Engineer: The target is a DUF6438 domain-containing protein from a Flavobacteriales bacterium: MKKFLPLMVVVALAAISCKSTKETATANSNSATENVVLAELQMLATINRTACYGQCPMYKATFFDNGEVEYIGRRFVENIGTYKALISSEEVLKIKEKVKEYDYFSLDTLYPTPIADFPSCITEVNLNGVYKKVIDRRSPPDNLKYFEKFLDSMLENRAWEKVSDNTNYYKKTQ

The starting nanobody, numbered sequentially along its chain, is: DVQLVESGGGLVQPGGSLRLSCAASESISRYDIMAWYRQGPGEQRELVAVIDDDDSTYYADSVKGRFTISRDNAKNMVYLLMSNLRPEDTAVYYCNRDFEPPWGQGTQVTVSS

Computed backbone of the complex, before any changes:
């Protein structure tokens, strides 16, 4: 049985990243300005579908609080490379509502399988300063499955703009 | 670009013990799930052991009770303590993060008299 850790540790990472700027003369509202910028640029959710033994779609999509979406398609998908699109502020709010509706923060962090080459669906959420990552390998609860399908549905019928040929999404920015 | 470098393999007799180490080139996050896989000659890669974010562990049935996974996030290290080794444990052993690439070169374990 996985224990649920207090999410206050994740909040500290976001707050720490706000600290290190040289603001000059007009710094009287620096923390308020930094919070606004971080909220607009902060990752809200990601979905990352990984390799399997066969021909599984491999991609990572990142939804930002400001409505930007980054999609990196690696294999067995229509769009190979790095793409961007926009979603509406209403759609951003809907993602936040679905995190609550599906009770994402109560999930286990891993739904395992003994099968080595089974694909993973990895999701991440930042909401209200709280971070969680869930790795779905096999037999997720229905609420996780529905959340994953919801995030995938948010990628459909978008005006994707290709940014580059880069397919690497294993970067370390967190 | 996380690099995972495995070490500690070698030749041992049946019943012997080895401790494998995995060094990560970047910090292992508290939220990372770490694993050991192995691949024997002509075999598919097999998941051997998993340690999740709360240090809960899972093992393949073939190694349960003989192998112990652990980690030290402050040192960016993951370990596999293997005891009571058998010839069937002969394989290249790989460390892994979050069940996805990249893969290191692995470390060879050979159990033979």
């Amino acid at each position: 049985m996985k224990k649920f850790l207090p999410l206050m540790v994740v909040v500290a990472l976001a707050a720490i990243s706000c600290k290190s700027t040289k603001e000059t003369a007009t710094a009287n509202s620096n923390s308020a300005t930094e919070n606004v910028v971080l909220a607009e640029l902060q990752m809200l959710a990601t979905i990352n579908r990984t390799a399997c033994y066969g021909q599984c779609p491999m991609y990572k999509a990142t939804f930002f609080d400001n409505g930007e979406v980054e999609y990196i398609g690696r294999r067995f998908v229509e769009n190979i490379g790095t793409y961007k699109a926009l979603i509406s502020s209403e759609e951003v709010l809907k993602i936040k509502e679905k995190v609550k509706e599906y009770d994402y923060f109560s999930l286990d962090t891993l739904y395992p399988t003994p099968i080595a080459d089974f694909p993973s669906c990895i999701t991440e959420v930042n909401l209200n300063g709280v971070y969680k990552k869930v790795i779905d390998r096999r037999s997720p609860p229905d609420n996780l499955k529905y959340f994953e399908k919801f995030l995938d549905s948010m990628l459909e019928n978008r005006a994707w703009e290709k940014v580059s040929d880069n397919t690497n999404y294993y970067k370390k920015t967190q | 670009d996380v690099q995972l470098v495995e070490s500690g393999g070698g030749l041992v007799q049946p019943g012997g013990s080895l401790r494998l180490s995995c060094a990560a080139s970047e910090s292992i996050s508290r939220y990372d799930i770490m694993a050991w896989y192995r691949q024997g000659p002509g075999e598919q890669r097999e998941l051997v052991a998993v340690i999740d974010d709360d240090d809960s562990t899972y093992y393949a049935d073939s190694v349960k009770g003989r192998f112990t996974i652990s980690r030290d996030n402050a040192k960016n290290m993951v370990y596999l303590l293997m005891s009571n080794l058998r010839p069937e444990d002969t394989a290249v052993y790989y460390c892994n993060r979050d069940f996805e690439p990249p893969w290191g070169q692995g470390t060879q374990v050979t159990v033979s008299s």

How does it sit?

Analyst: All structures and binding effects here are computed, with nothing measured. The binder's Asp32 in CDR1 and Asp98 in CDR3 form salt bridges with target Lys133. Its Ile33 and Phe99 lie against target Leu110 and Ile135, while framework Tyr37 and Leu47 cover target Ala116.

Engineer: The first variant pairs S27K with Y31W in CDR1. Ser27 has no steady contact, and Tyr31 rests on target Tyr131. Harmful or helpful?

Analyst: Very harmful, by prediction. No reliable pose emerges. The larger ring may fit poorly, but the added lysine could also be responsible.

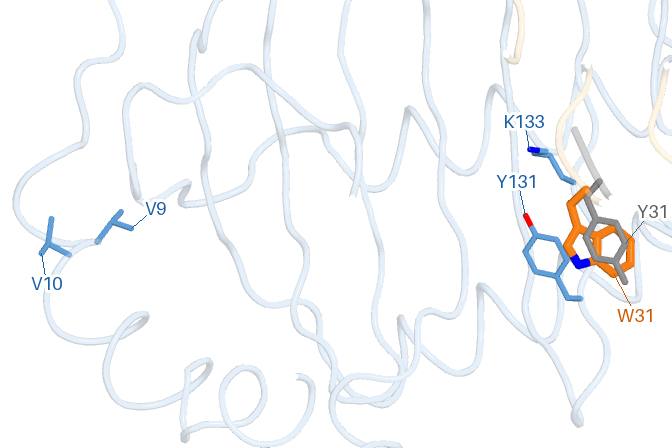
Y31W near target Tyr131 and Lys133, with the old side chain gray, the new one orange and target residues blue. Throughout, dashed lines are the polar contacts of just the one model drawn; the description keeps to bonds found in a majority of the models.

Engineer: Do R30W and E100W make association less stable? Arg30 has no lasting contact, while Glu100 hydrogen-bonds to target Asn48 and touches Tyr170.

Analyst: Yes, predicted association is far less stable, with no dependable placement. Losing the hydrogen bond may matter, though neither mutation is isolated.

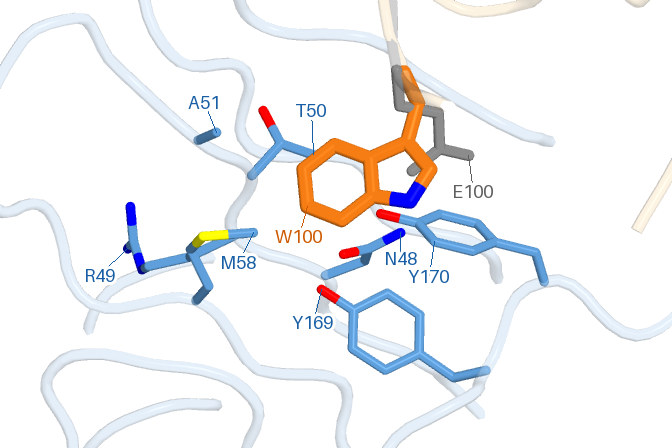
E100W overlaid on the earlier pose, near target Asn48, Thr50 and Tyr170.

Engineer: Asp53 in CDR2 sits against target Thr109 and hydrogen-bonds to it. How would you characterise D53P?

Analyst: The modelled bound state is destabilised, and its geometry is uncertain. Proline's side chain cannot make that bond, and its ring may strain the loop.

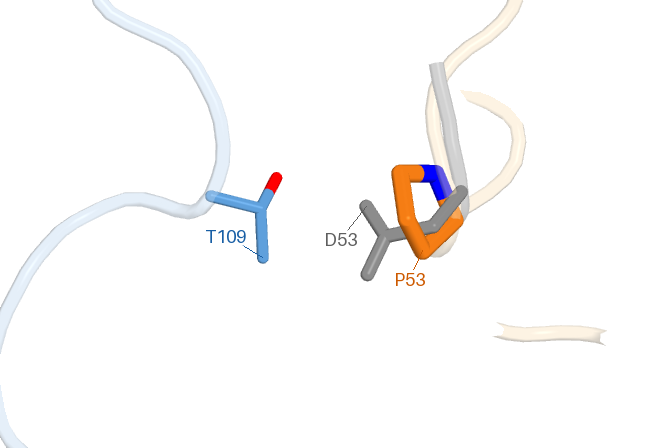
D53P beside target Thr109.

Engineer: Ser56, also in CDR2, has no steady contact. Does S56Y hurt or help?

Analyst: It is predicted to help, and this variant becomes the incumbent. Tyrosine makes no steady contact either, so the contacts leave the gain unexplained.

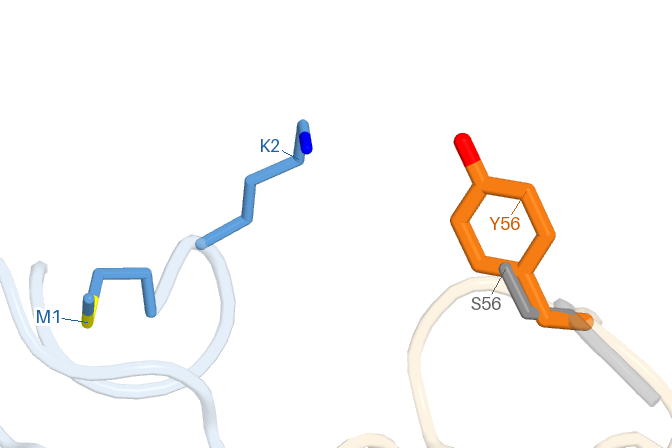
S56Y with target Met1 and Lys2.

Engineer: Do R30S and D98Q loosen the complex? Arg30 holds nothing steadily, whereas Asp98 pairs with target Lys133 and touches Ile135.

Analyst: Yes, severely, in the prediction, and no convincing pose remains. Neutral glutamine cannot form the salt bridge, a plausible cause, although Arg30 changes too.

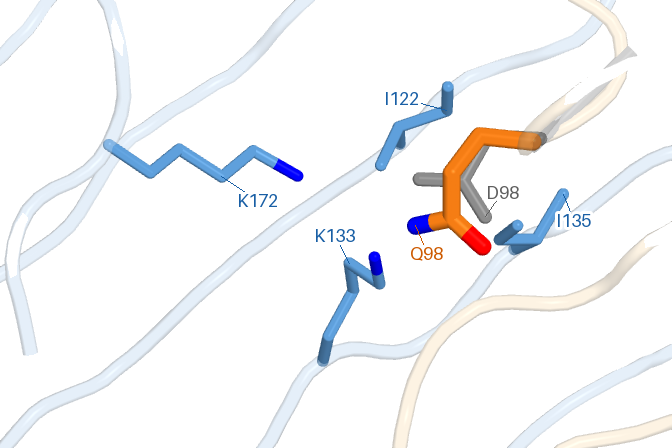
D98Q overlaid on the earlier pose, near target Lys133 and Ile135.

Engineer: Back to Asp53 and its hydrogen bond with target Thr109. What does D53S do to the bound state?

Analyst: The computed bound state is stabilised, making this the incumbent. Serine keeps the bond and the pose shifts: binder Asp52 now meets target Leu110, and binder Glu100 reaches Thr50 and Ile122. A smaller, neutral partner for Thr109 probably permits closer seating.

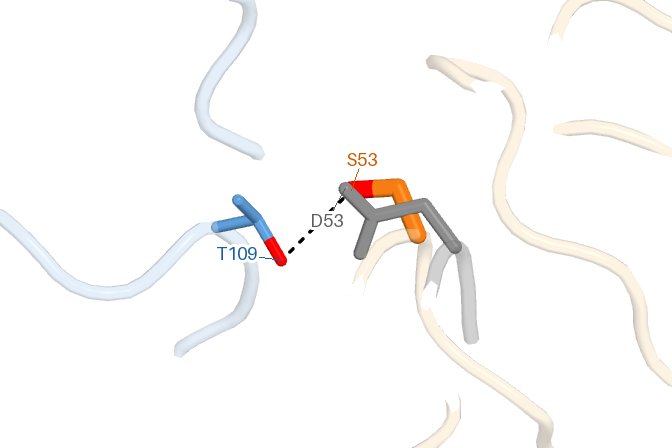
D53S beside target Thr109.

Engineer: Next come I33A in CDR1 and D55G in CDR2. Ile33 lies against target Leu110 and Ile135, and Asp55 has no regular partner. Harmful or helpful?

Analyst: Helpful, the prediction says, and both enter the incumbent. The pose shifts again, with Ala33 only grazing Ile135 and Gly55 making no steady contact. Less bulk, less charge or a more flexible loop might ease the fit, but the credit cannot be divided.

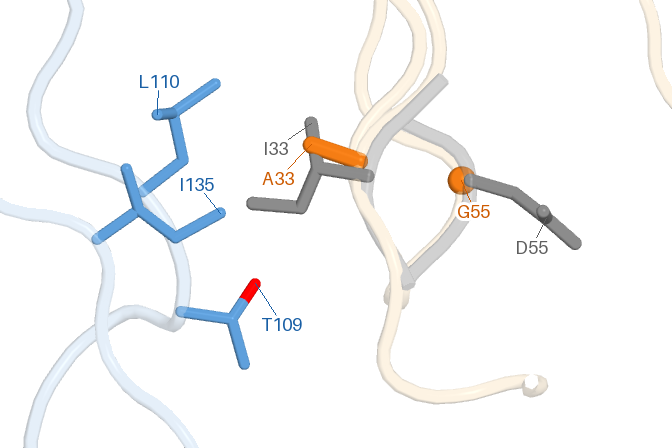
I33A and D55G with target Thr109, Leu110 and Ile135.

Engineer: Arg97 in CDR3 only brushes target Lys171 and Thr173. Does R97I make association less stable?

Analyst: Yes, much less stable as modelled, with no trustworthy pose. Such faint contacts hardly explain that. Perhaps arginine supports the loop's shape.

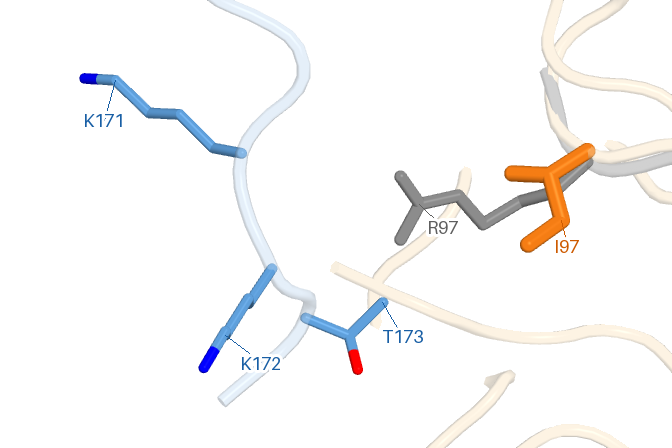
R97I overlaid on the earlier pose, near target Lys171, Lys172 and Thr173.

Engineer: How would you characterise D32Y, at the CDR1 aspartate that pairs with target Lys133?

Analyst: The predicted bound state is strongly destabilised, and the binder finds no clear position. Replacing the charge with a bulky ring removes the salt bridge, which is the likely reason.

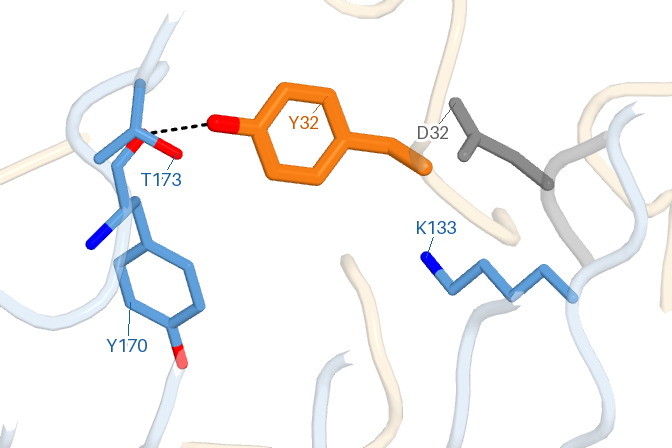
D32Y near target Lys133, Tyr170 and Thr173.

Engineer: Asp98 bridges to that same lysine and contacts target Ile135. Is D98E harmful or helpful?

Analyst: Very harmful, the model suggests, leaving no credible pose. Glutamate keeps the charge but adds a methylene, so length seems to matter here.

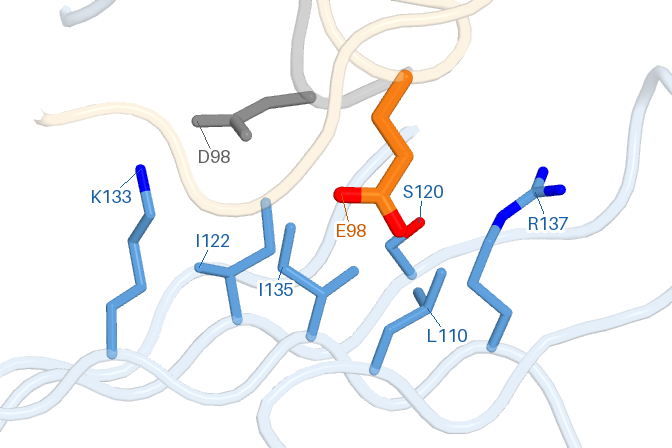
D98E overlaid on the earlier pose, near target Ile122, Lys133 and Ile135.

Engineer: Now D98E comes with E26R. In the incumbent, Asp98 still meets target Lys133 and Ile135, and CDR1's Glu26 rests against Lys172. Is association less stable?

Analyst: Yes, far less, by prediction. Glu98 keeps the salt bridge but leaves Ile135, and Arg26 has no steady contact. Binder Asp52 gains a hydrogen bond to target Thr109, but those from Tyr31's backbone to target Lys133 and from Glu100 to target Asn48 disappear. Glutamate may displace its neighbours, and arginine may be repelled by Lys172.

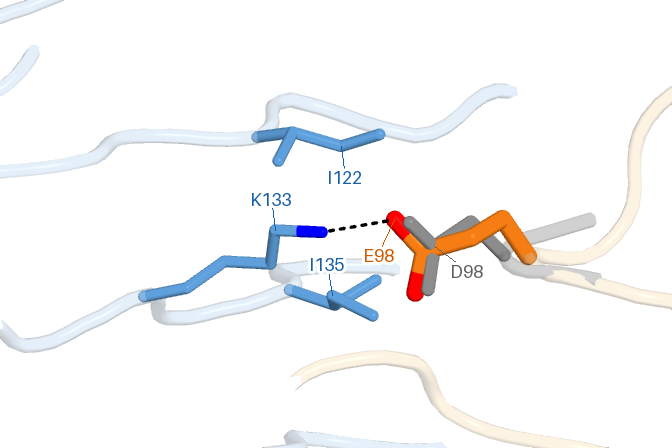
D98E with target Ile122, Lys133 and Ile135.

Engineer: What is the impact of I28V with F99G? Ile28 in CDR1 has no stable contact, while Phe99 lies against target Leu110, Ile135 and Arg137.

Analyst: The computed bound state is greatly destabilised. The binder adopts a different pose, with Val28 on target Leu110 and Gly99 holding nothing. Losing the ring probably removes an anchor, though this pair cannot establish that.

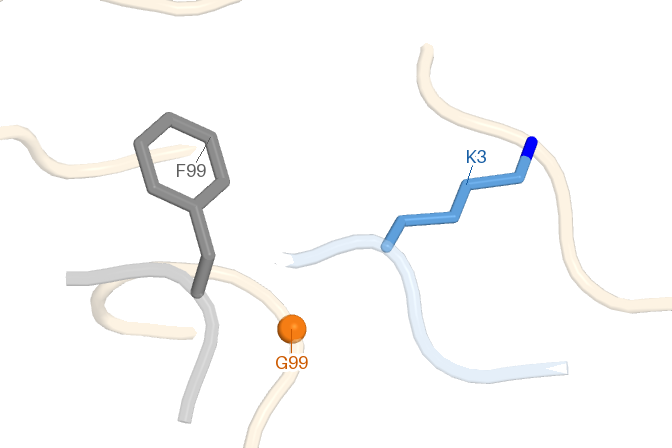
F99G near target Lys3, with the old binder overlaid on the new pose.

Engineer: Tyr31 rests on target Tyr131, and its backbone hydrogen-bonds to Lys133. Does Y31M hurt or help?

Analyst: It is expected to hurt. Methionine still touches Tyr131, but the pose shifts and the backbone bond goes. Tyrosine's particular shape may keep the loop aligned.

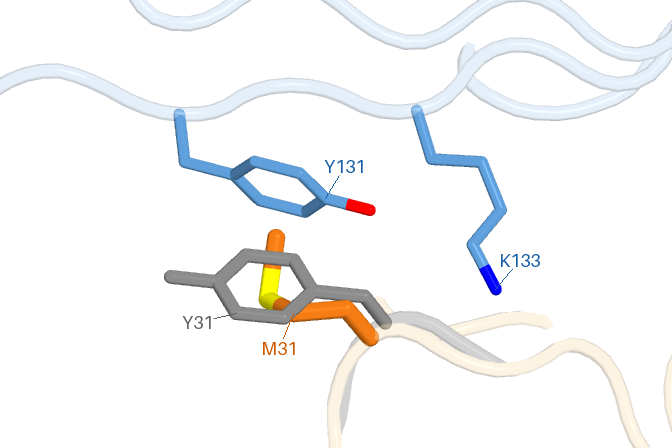
Y31M with target Tyr131 and Lys133.

Engineer: Does I28R, where isoleucine has no steady partner, weaken association?

Analyst: No, predicted stability is about the same, and the incumbent stays. Arginine skims target Tyr131, while binder Tyr31 loses its backbone bond to Lys133. That bond alone is therefore unlikely to explain the methionine result.

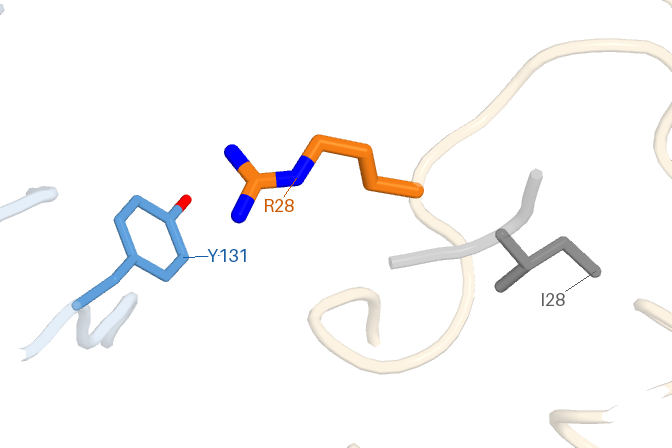
I28R near target Tyr131, with the old binder overlaid on the new pose.

Engineer: How would you characterise F99V, replacing the ring that contacts target Leu110, Ile135 and Arg137?

Analyst: The modelled bound state is heavily destabilised, with no well-defined pose. Valine is hydrophobic but probably too small to span those residues, consistent with the glycine variant.

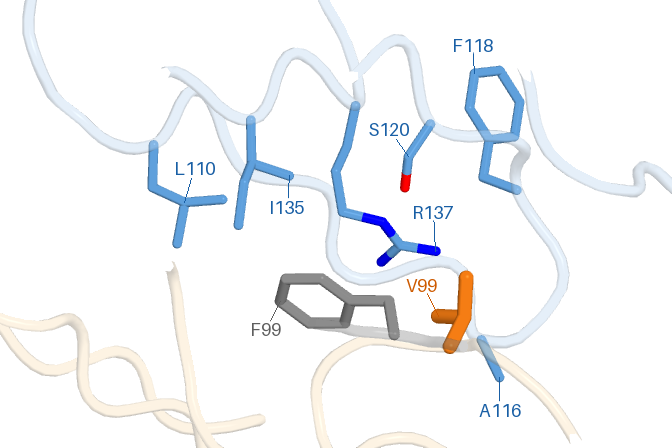
F99V overlaid on the earlier pose, near target Leu110, Ile135 and Arg137.

Engineer: Which design is best overall?

Analyst: The incumbent carrying I33A, D53S, D55G and S56Y, predicted to bind far better than the start, with a confidently modelled interface: DVQLVESGGGLVQPGGSLRLSCAASESISRYDAMAWYRQGPGEQRELVAVIDSDGYTYYADSVKGRFTISRDNAKNMVYLLMSNLRPEDTAVYYCNRDFEPPWGQGTQVTVSS

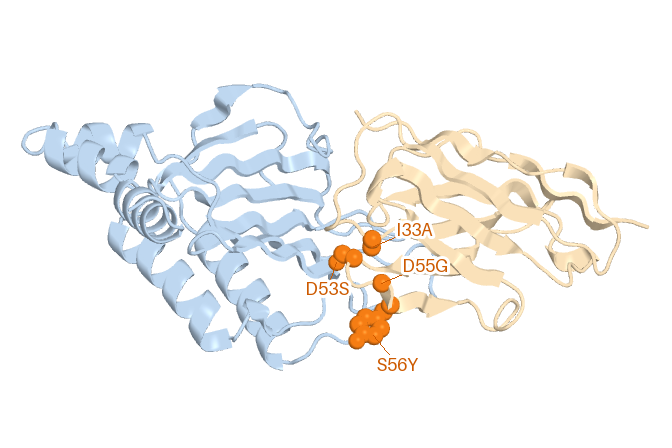
The final complex, with the target pale blue, the binder pale orange and side chains that differ from the start as orange spheres.

Engineer: So what does this target want from a binder?

Analyst: The predictions favor aspartates at binder positions 32 and 98 for target Lys133, phenylalanine at 99 across Leu110, Ile135 and Arg137, and tyrosine at 31 against Tyr131. They favor a small hydrogen-bonding residue at 53 for Thr109, and keeping Arg97. Alanine at 33 with glycine at 55 is favored as a pair, and tyrosine at 56 without an evident contact.

The modelled interface also uses binder Glu100 at target Asn48 and Tyr170, binder Tyr58 at Leu110 and Pro112, and the framework at Ala116, though none is tested singly. The predictions argue against proline at 53, shrinking Phe99, neutralising either aspartate at Lys133, or lengthening Asp98 even with its charge intact.